# Mutating a minibinder against a head-tail connector protein

The target was a head-tail connector protein from Anaerotignum.

Target sequence: MKISDLTIEEVKLFCRAEGEAEEDILFAAIMDAGKQFIQSQTGMSEEEIDTKADLTLAFLMLAADMYENRTYTILTSGKTPNINPAASAIINQYCRIIL

Starting binder sequence: SSRAEREVNEIIDELARAVERGEPKSIREVLRYLYDAPRDIRRLLKGGGVRDRGLLQRFYDRLRRIVNEMKRQFPDDADIIERFFQINWNAILN

Co-folded model of the target and the binder:
């Protein structure tokens, strides 16, 4: 299961937002943000992250967090959503050590 | 602490009933249940300050039985179900 194989509808299903057609733009942004976040944290390219099935599981969890927290967080604090520890645990396995 | 334990048991009970009734119809729905329940349990345990190893083991044992049933209902997805449960359960311990 690859990130590139996930459709917006599949991500919506995981996020319990199936049938929310008006949120397609939001989910496209969430999916882009999730990919960018994993790349930023791991130092991996988009193509590289697509090769790791574990990162696809982390991606789904990030999307769920951003969907649930972005709406609330945007209204109250303006901060990025808190990352689920399970997603962070996966992503940290692929982090590059520069020093 | 006893309030946190009661609320966690309610989450596990609801998950067990949902799985027993066959409410998740796809692997995506099963994965969502395995995301929600451990996340909600973690929030309750941190909020209540619960660190009792015996209690955590009893919660794990109950969740393990539910996960085994999910794997029986979705045998082609058993490895993904197991991996996703382990990842989300280990996050409770952090």
């Amino acid at each position: 299961m690859k990130i590139s194989d996930l459709t917006i509808e599949e991500v919506k299903l995981f996020c319990r937002a199936e049938g929310e057609a008006e949120e397609d733009i939001l989910f496209a942004a969430i999916m882009d943000a999730g990919k960018q976040f994993i790349q930023s944290q791991t130092g991996m390219s988009e193509e590289e992250i697509d090769t790791k099935a574990d990162l696809t599981l982390a991606f789904l969890m990030l999307a769920a967090d951003m969907y649930e927290n972005r709406t609330y967080t945007i209204l109250t604090s303006g901060k990025t959503p808190n990352i689920n520890p399970a997603a962070s645990a996966i992503i940290n396995q692929y982090c590059r050590i520069i020093l | 602490s006893s309030r946190a334990e009661r609320e966690v048991n309610e989450i596990i009970d609801e998950l067990a009933r949902a799985v027993e009734r066959g409410e998740p119809k796809s692997i995506r729905e099963v994965l969502r249940y395995l995301y929600d329940a451990p996340r909600d349990i973690r929030r309750l345990l941190k909020g209540g300050g619960v660190r009792d190893r015996g209690l955590l083991q009893r919660f794990y044992d109950r969740l393990r039985r539910i996960v085994n049933e999910m794997k029986r209902q979705f045998p082609d997805d058993a490895d993904i179900i197991e991996r996703f449960f382990q990842i989300n359960w280990n996050a409770i311990l952090n």

All structures and binding effects described here were computed, and only experiments could confirm them.

## Variant 1: R39Y

R39, in the binder's second helix, formed a salt bridge with target E68. With tyrosine in its place, predicted affinity was lower, and the complex could not be modelled reliably. A neutral ring cannot pair with a carboxylate as arginine does, which probably explained the loss. The starting design remained the parent sequence.

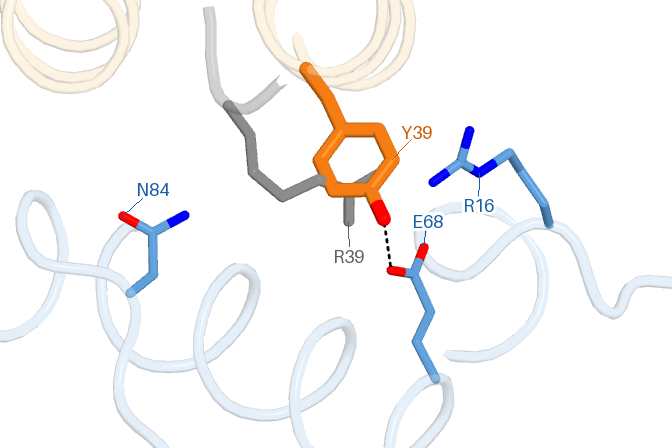
R39Y near target R16, E68 and N84, with the old side chain in gray, the new one in orange and target residues in blue. The close-ups each come from a single predicted structure, whose polar contacts are dashed; only those that persist from model to model count as bonds in the text.

## Variant 2: N88D

N88, in the binder's fourth helix, only grazed target M61, N84 and A86. Computed binding went down with aspartate, and the binder's placement became uncertain. Such light contacts offered little explanation, although a charge may have been unwelcome beside this uncharged patch.

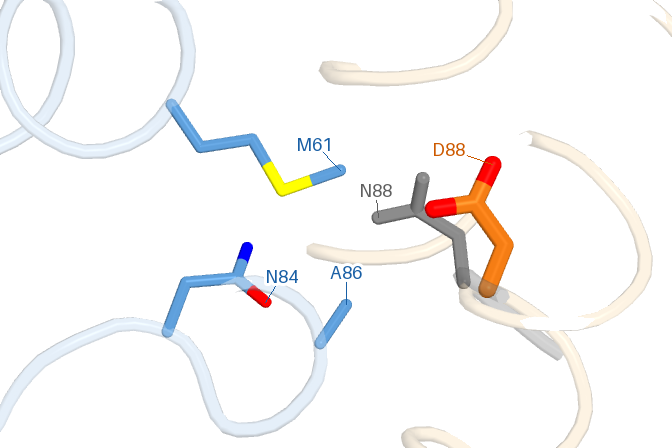
N88D beside target M61, N84 and A86.

## Variant 3: D36R

Binder D36, in helix 2, paired with target R16 while lying near the like-charged target E68. Reversing its charge was predicted to diminish binding. No dependable arrangement emerged, but arginine would have turned the attraction to R16 into repulsion, apparently outweighing any benefit near E68.

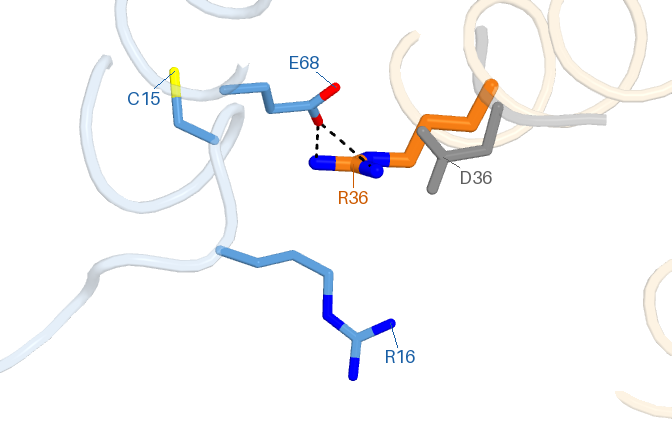
D36R with target C15, R16 and E68.

## Variant 4: Y35D

Y35, in binder helix 2, lay against target F14, M61, A64 and N84 and hydrogen-bonded to target D65. Aspartate was expected to reduce affinity, and left the binding geometry in doubt. Removing the ring probably sacrificed broad nonpolar contact, besides bringing a negative charge toward D65.

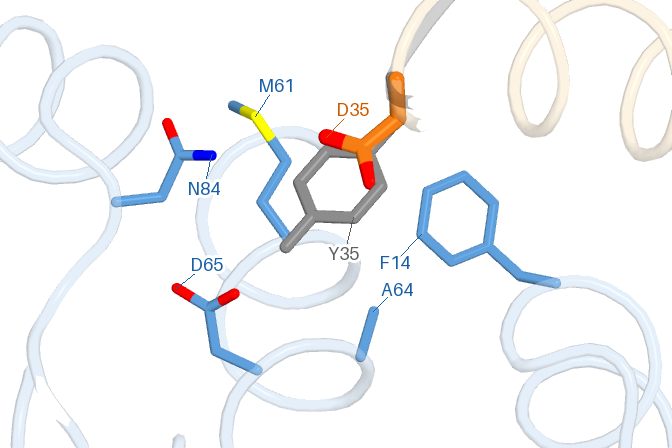
Y35D overlaid on the parent's pose, with target F14, M61, A64, D65 and N84.

## Variant 5: F84Y

From helix 4, binder F84 rested on a hydrophobic patch formed by target F14, L57 and M61. Adding a hydroxyl to the ring lowered predicted affinity. The model gave no trustworthy contacts, though the patch may have lacked room for a longer rigid side chain, or a partner for its polar tip.

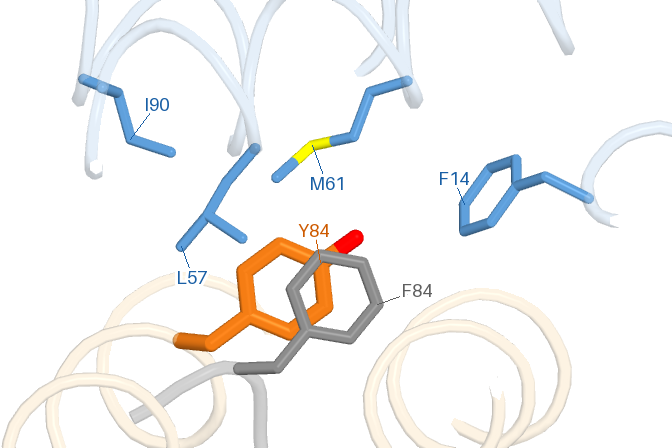
F84Y among target F14, L57, M61 and I90.

## Variant 6: R32Q

Binder R32, in helix 2, lay against target F14 and the like-charged R16, hydrogen-bonded to the F14 backbone and formed a salt bridge with target E68. With glutamine, computed binding went down and the docking was unresolved. Arginine's reach and charge were probably worth more than relief from repulsion by R16.

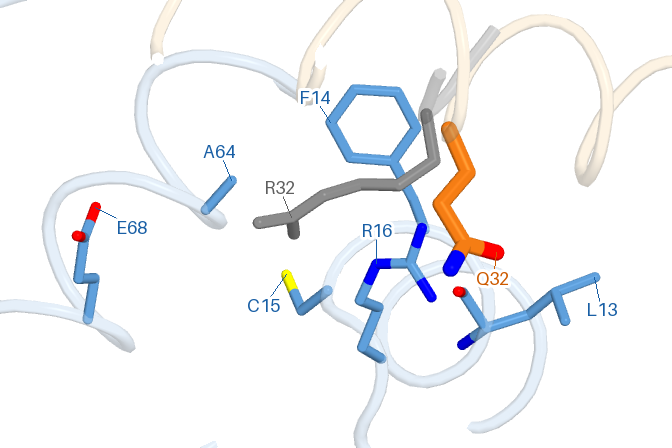
R32Q near target L13, F14, R16 and E68.

## Variant 7: Y35S

This mutation replaced the binder tyrosine that covered target F14, M61, A64 and N84 and bonded to D65. Predicted affinity was lower, with no well-defined complex. Serine kept a hydroxyl but was presumably too short to fill the ring's space, suggesting that aspartate's charge had not been the only problem in variant 4.

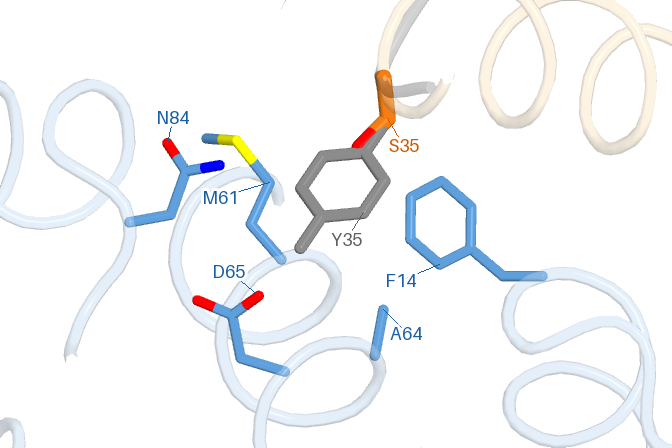
Y35S placed on the parent's pose, with target F14, M61, A64, D65 and N84.

## Variant 8: Y35R

Arginine offered a long, positive side chain where binder Y35 had spanned target F14, M61, A64 and D65. The mutation was predicted to diminish binding, and the modelled orientation was unreliable. Although arginine could in principle pair with D65, all three substitutions pointed to a need for the ring's nonpolar surface.

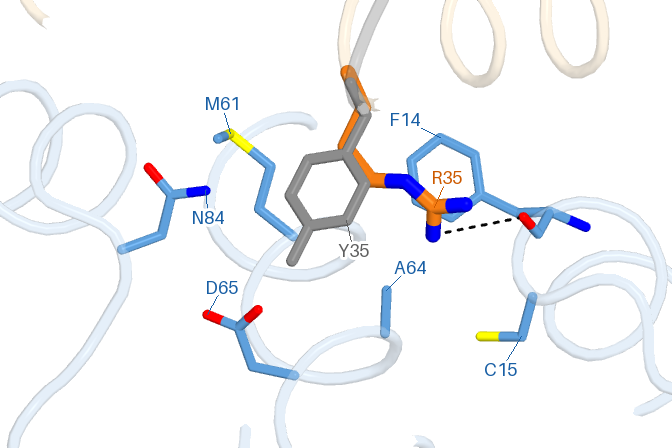
Y35R among target F14, M61, A64, D65 and N84.

## Variant 9: F84L

Leucine replaced the binder phenylalanine that touched target F14, L57 and M61. Computed binding went down, without a convincing model of the complex. Hydrophobicity alone was evidently insufficient, and the shorter, branched side chain may have fitted the patch poorly.

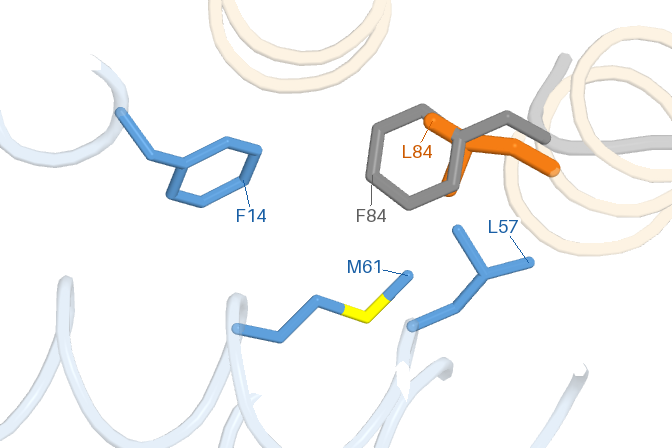
F84L facing target F14, L57 and M61.

## Variant 10: N88L

Binder N88, which brushed target M61, N84 and A86, was changed to a nonpolar residue of similar size. This was expected to reduce affinity, and the binder's position was again unclear. Both aspartate and leucine had now fared worse, hinting that a neutral polar group suited the site, though the sparse contacts did not show why.

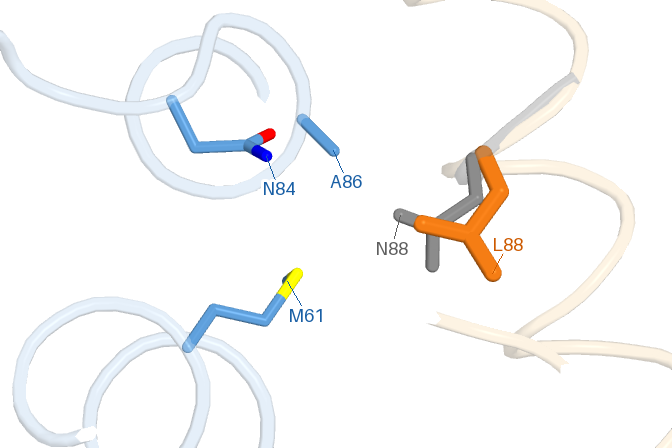
N88L superimposed on the parent's pose, beside target M61, N84 and A86.

## Variant 11: R83S

R83, in binder helix 4, made a salt bridge with target D54. Serine gave a lower predicted affinity and an ill-defined binding mode. So short a side chain probably could not reach the target, giving up surface contact as well as the charge pair.

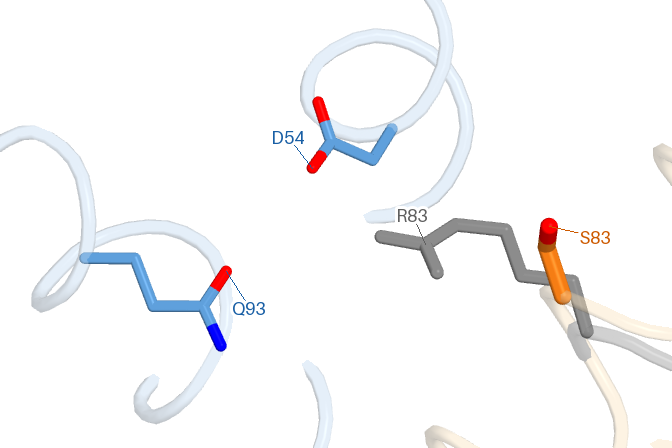
R83S with target D54 and Q93.

## Variant 12: R39P

Proline took the place of the binder arginine that paired with target E68. Computed binding went down, and the partners could not be positioned with confidence. Like tyrosine, proline could not form the salt bridge. Lacking a backbone amide hydrogen, it may also have disturbed helix 2.

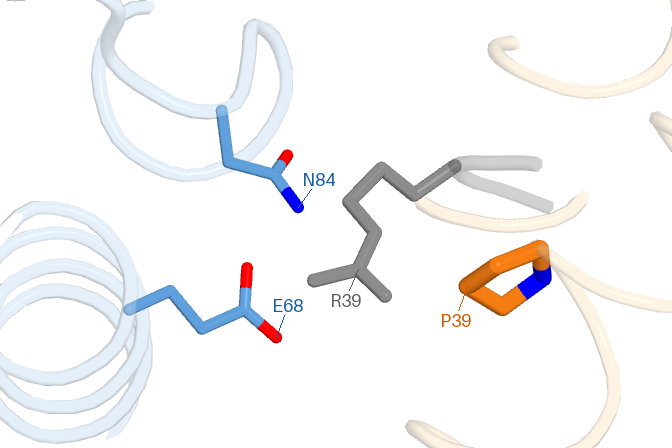
R39P near target E68 and N84.

## Variant 13: L31R

Binder L31, in helix 2, leaned on target F14. Arginine here was predicted to diminish binding. The resulting model was too uncertain to read, but placing a charge in a hydrophobic contact would likely have carried a cost for shedding water.

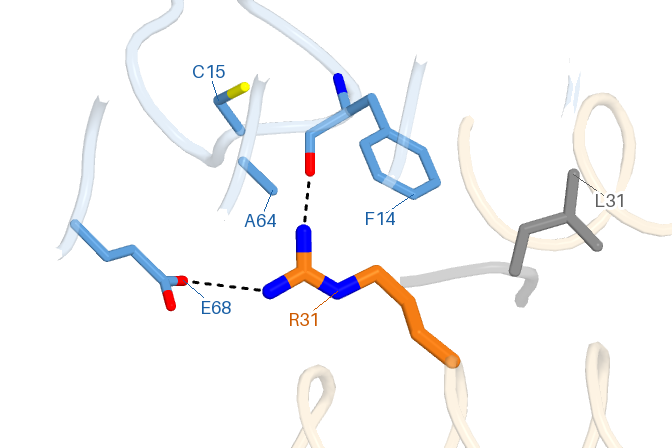
L31R with target F14, C15, A64 and E68.

## Variant 14: F84M

Methionine was substituted for binder F84, the ring set against target F14, L57 and M61. Predicted affinity was much higher. M84 kept the same partners, while binder L31, I80 and R83 each gained contact with target L57. Unlike the two aromatic residues or leucine, methionine is unbranched and flexible, so it may have moulded to the patch and let its neighbours settle closer. This variant became the parent sequence.

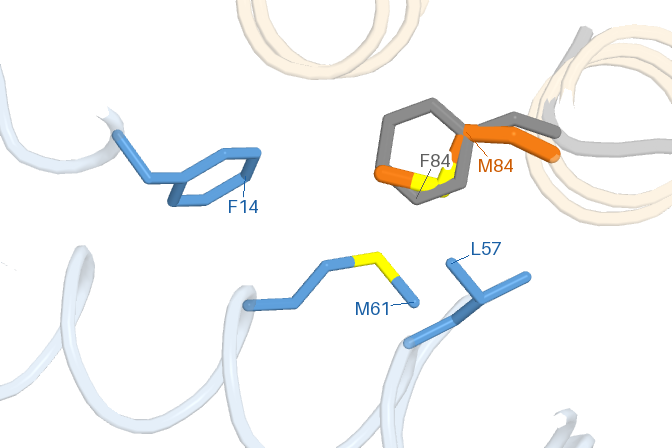
F84M facing target F14, L57 and M61.

## Variant 15: R83Q

In the new parent, binder R83 lay along target D54 and L57, forming a salt bridge with D54 and a hydrogen bond with target Q93. With glutamine, computed binding was essentially unchanged. Q83 still touched D54 and L57 but lost both polar links, and binder Y35 lost contact with target A64. Reaching the surface thus seemed to matter more than charge, consistent with the serine result, although that came from a different parent. R83 was retained.

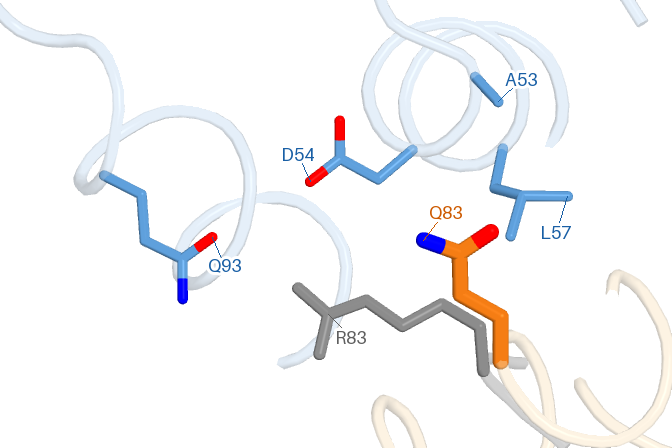
R83Q with target A53, D54, L57 and Q93.

## Variant 16: I87V

Binder I87, in helix 4, touched target A86 and I90. Trimming it to valine was expected to enhance affinity. V87 held both contacts, and binder R28, over in helix 2, gained packing against target E10. The smaller side chain may have let the binder seat more snugly, though its own contacts did not explain the gain. I87V joined F84M in the parent sequence.

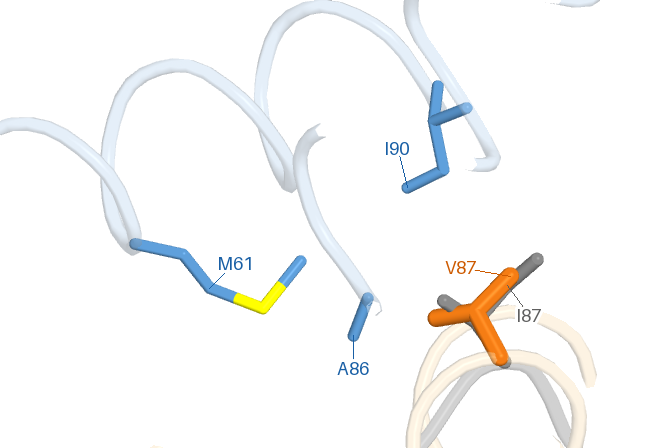
I87V beside target M61, A86 and I90.

## Variant 17: R28I

Binder R28 rested against target E10 and L13 and formed a salt bridge with E10. Isoleucine was predicted to boost binding. I28 gave up the salt bridge but still touched both residues and added target F14, while binder I80 gained contact with target M1. Covering the hydrophobic L13 and F14 probably repaid the loss of the charge pair. The mutation was kept.

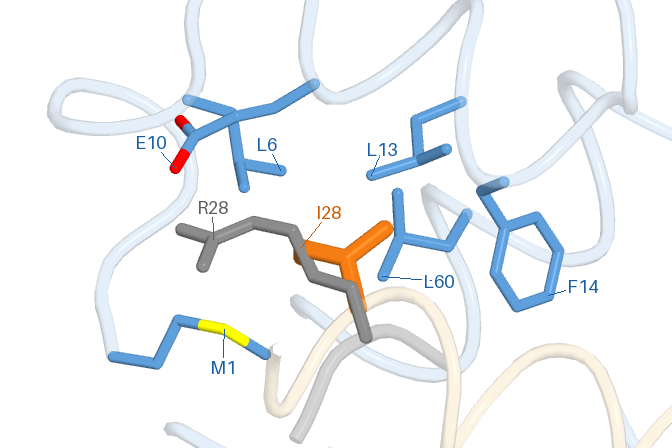
R28I with target M1, L6, E10, L13, F14 and L60.

## What the target favored

The best design combined F84M, I87V and R28I. Its predicted affinity was much higher than that of the starting design, and its interface was modelled with confidence.

Final binder sequence: SSRAEREVNEIIDELARAVERGEPKSIIEVLRYLYDAPRDIRRLLKGGGVRDRGLLQRFYDRLRRIVNEMKRQFPDDADIIERMFQVNWNAILN

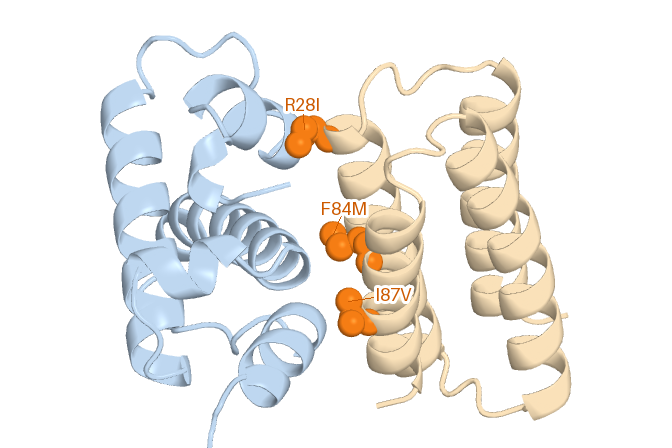
The final complex, with the target in pale blue, the binder in pale orange and the side chains that differ from the start as orange spheres.

The predictions favored close nonpolar packing from binder helices 2 and 4 over target F14, L57 and M61. The largest gain came from flexible methionine at binder position 84, where tyrosine and leucine both did worse than phenylalanine. Around it, the binder was best served by the Y35 ring over target F14, M61 and A64, by hydrophobic L31 and I28 against target F14, and by compact V87 against target A86 and I90.

Among the polar positions, the models favored keeping binder D36 opposite target R16, binder R39 opposite target E68, and the long R32 side chain along target F14 and R16. Asparagine was preferred at binder position 88, for unclear reasons. Not every salt bridge was needed: binder position 83 tolerated glutamine, and position 28 did better with isoleucine.

The changes to avoid, according to these predictions, were charged or small polar replacements for binder Y35, arginine at 31, charge reversal at 36, loss of arginine at 32 or 39, and a very short side chain at 83. All were tested only in the starting design and gave uncertain structures, so the reasons for them remained tentative.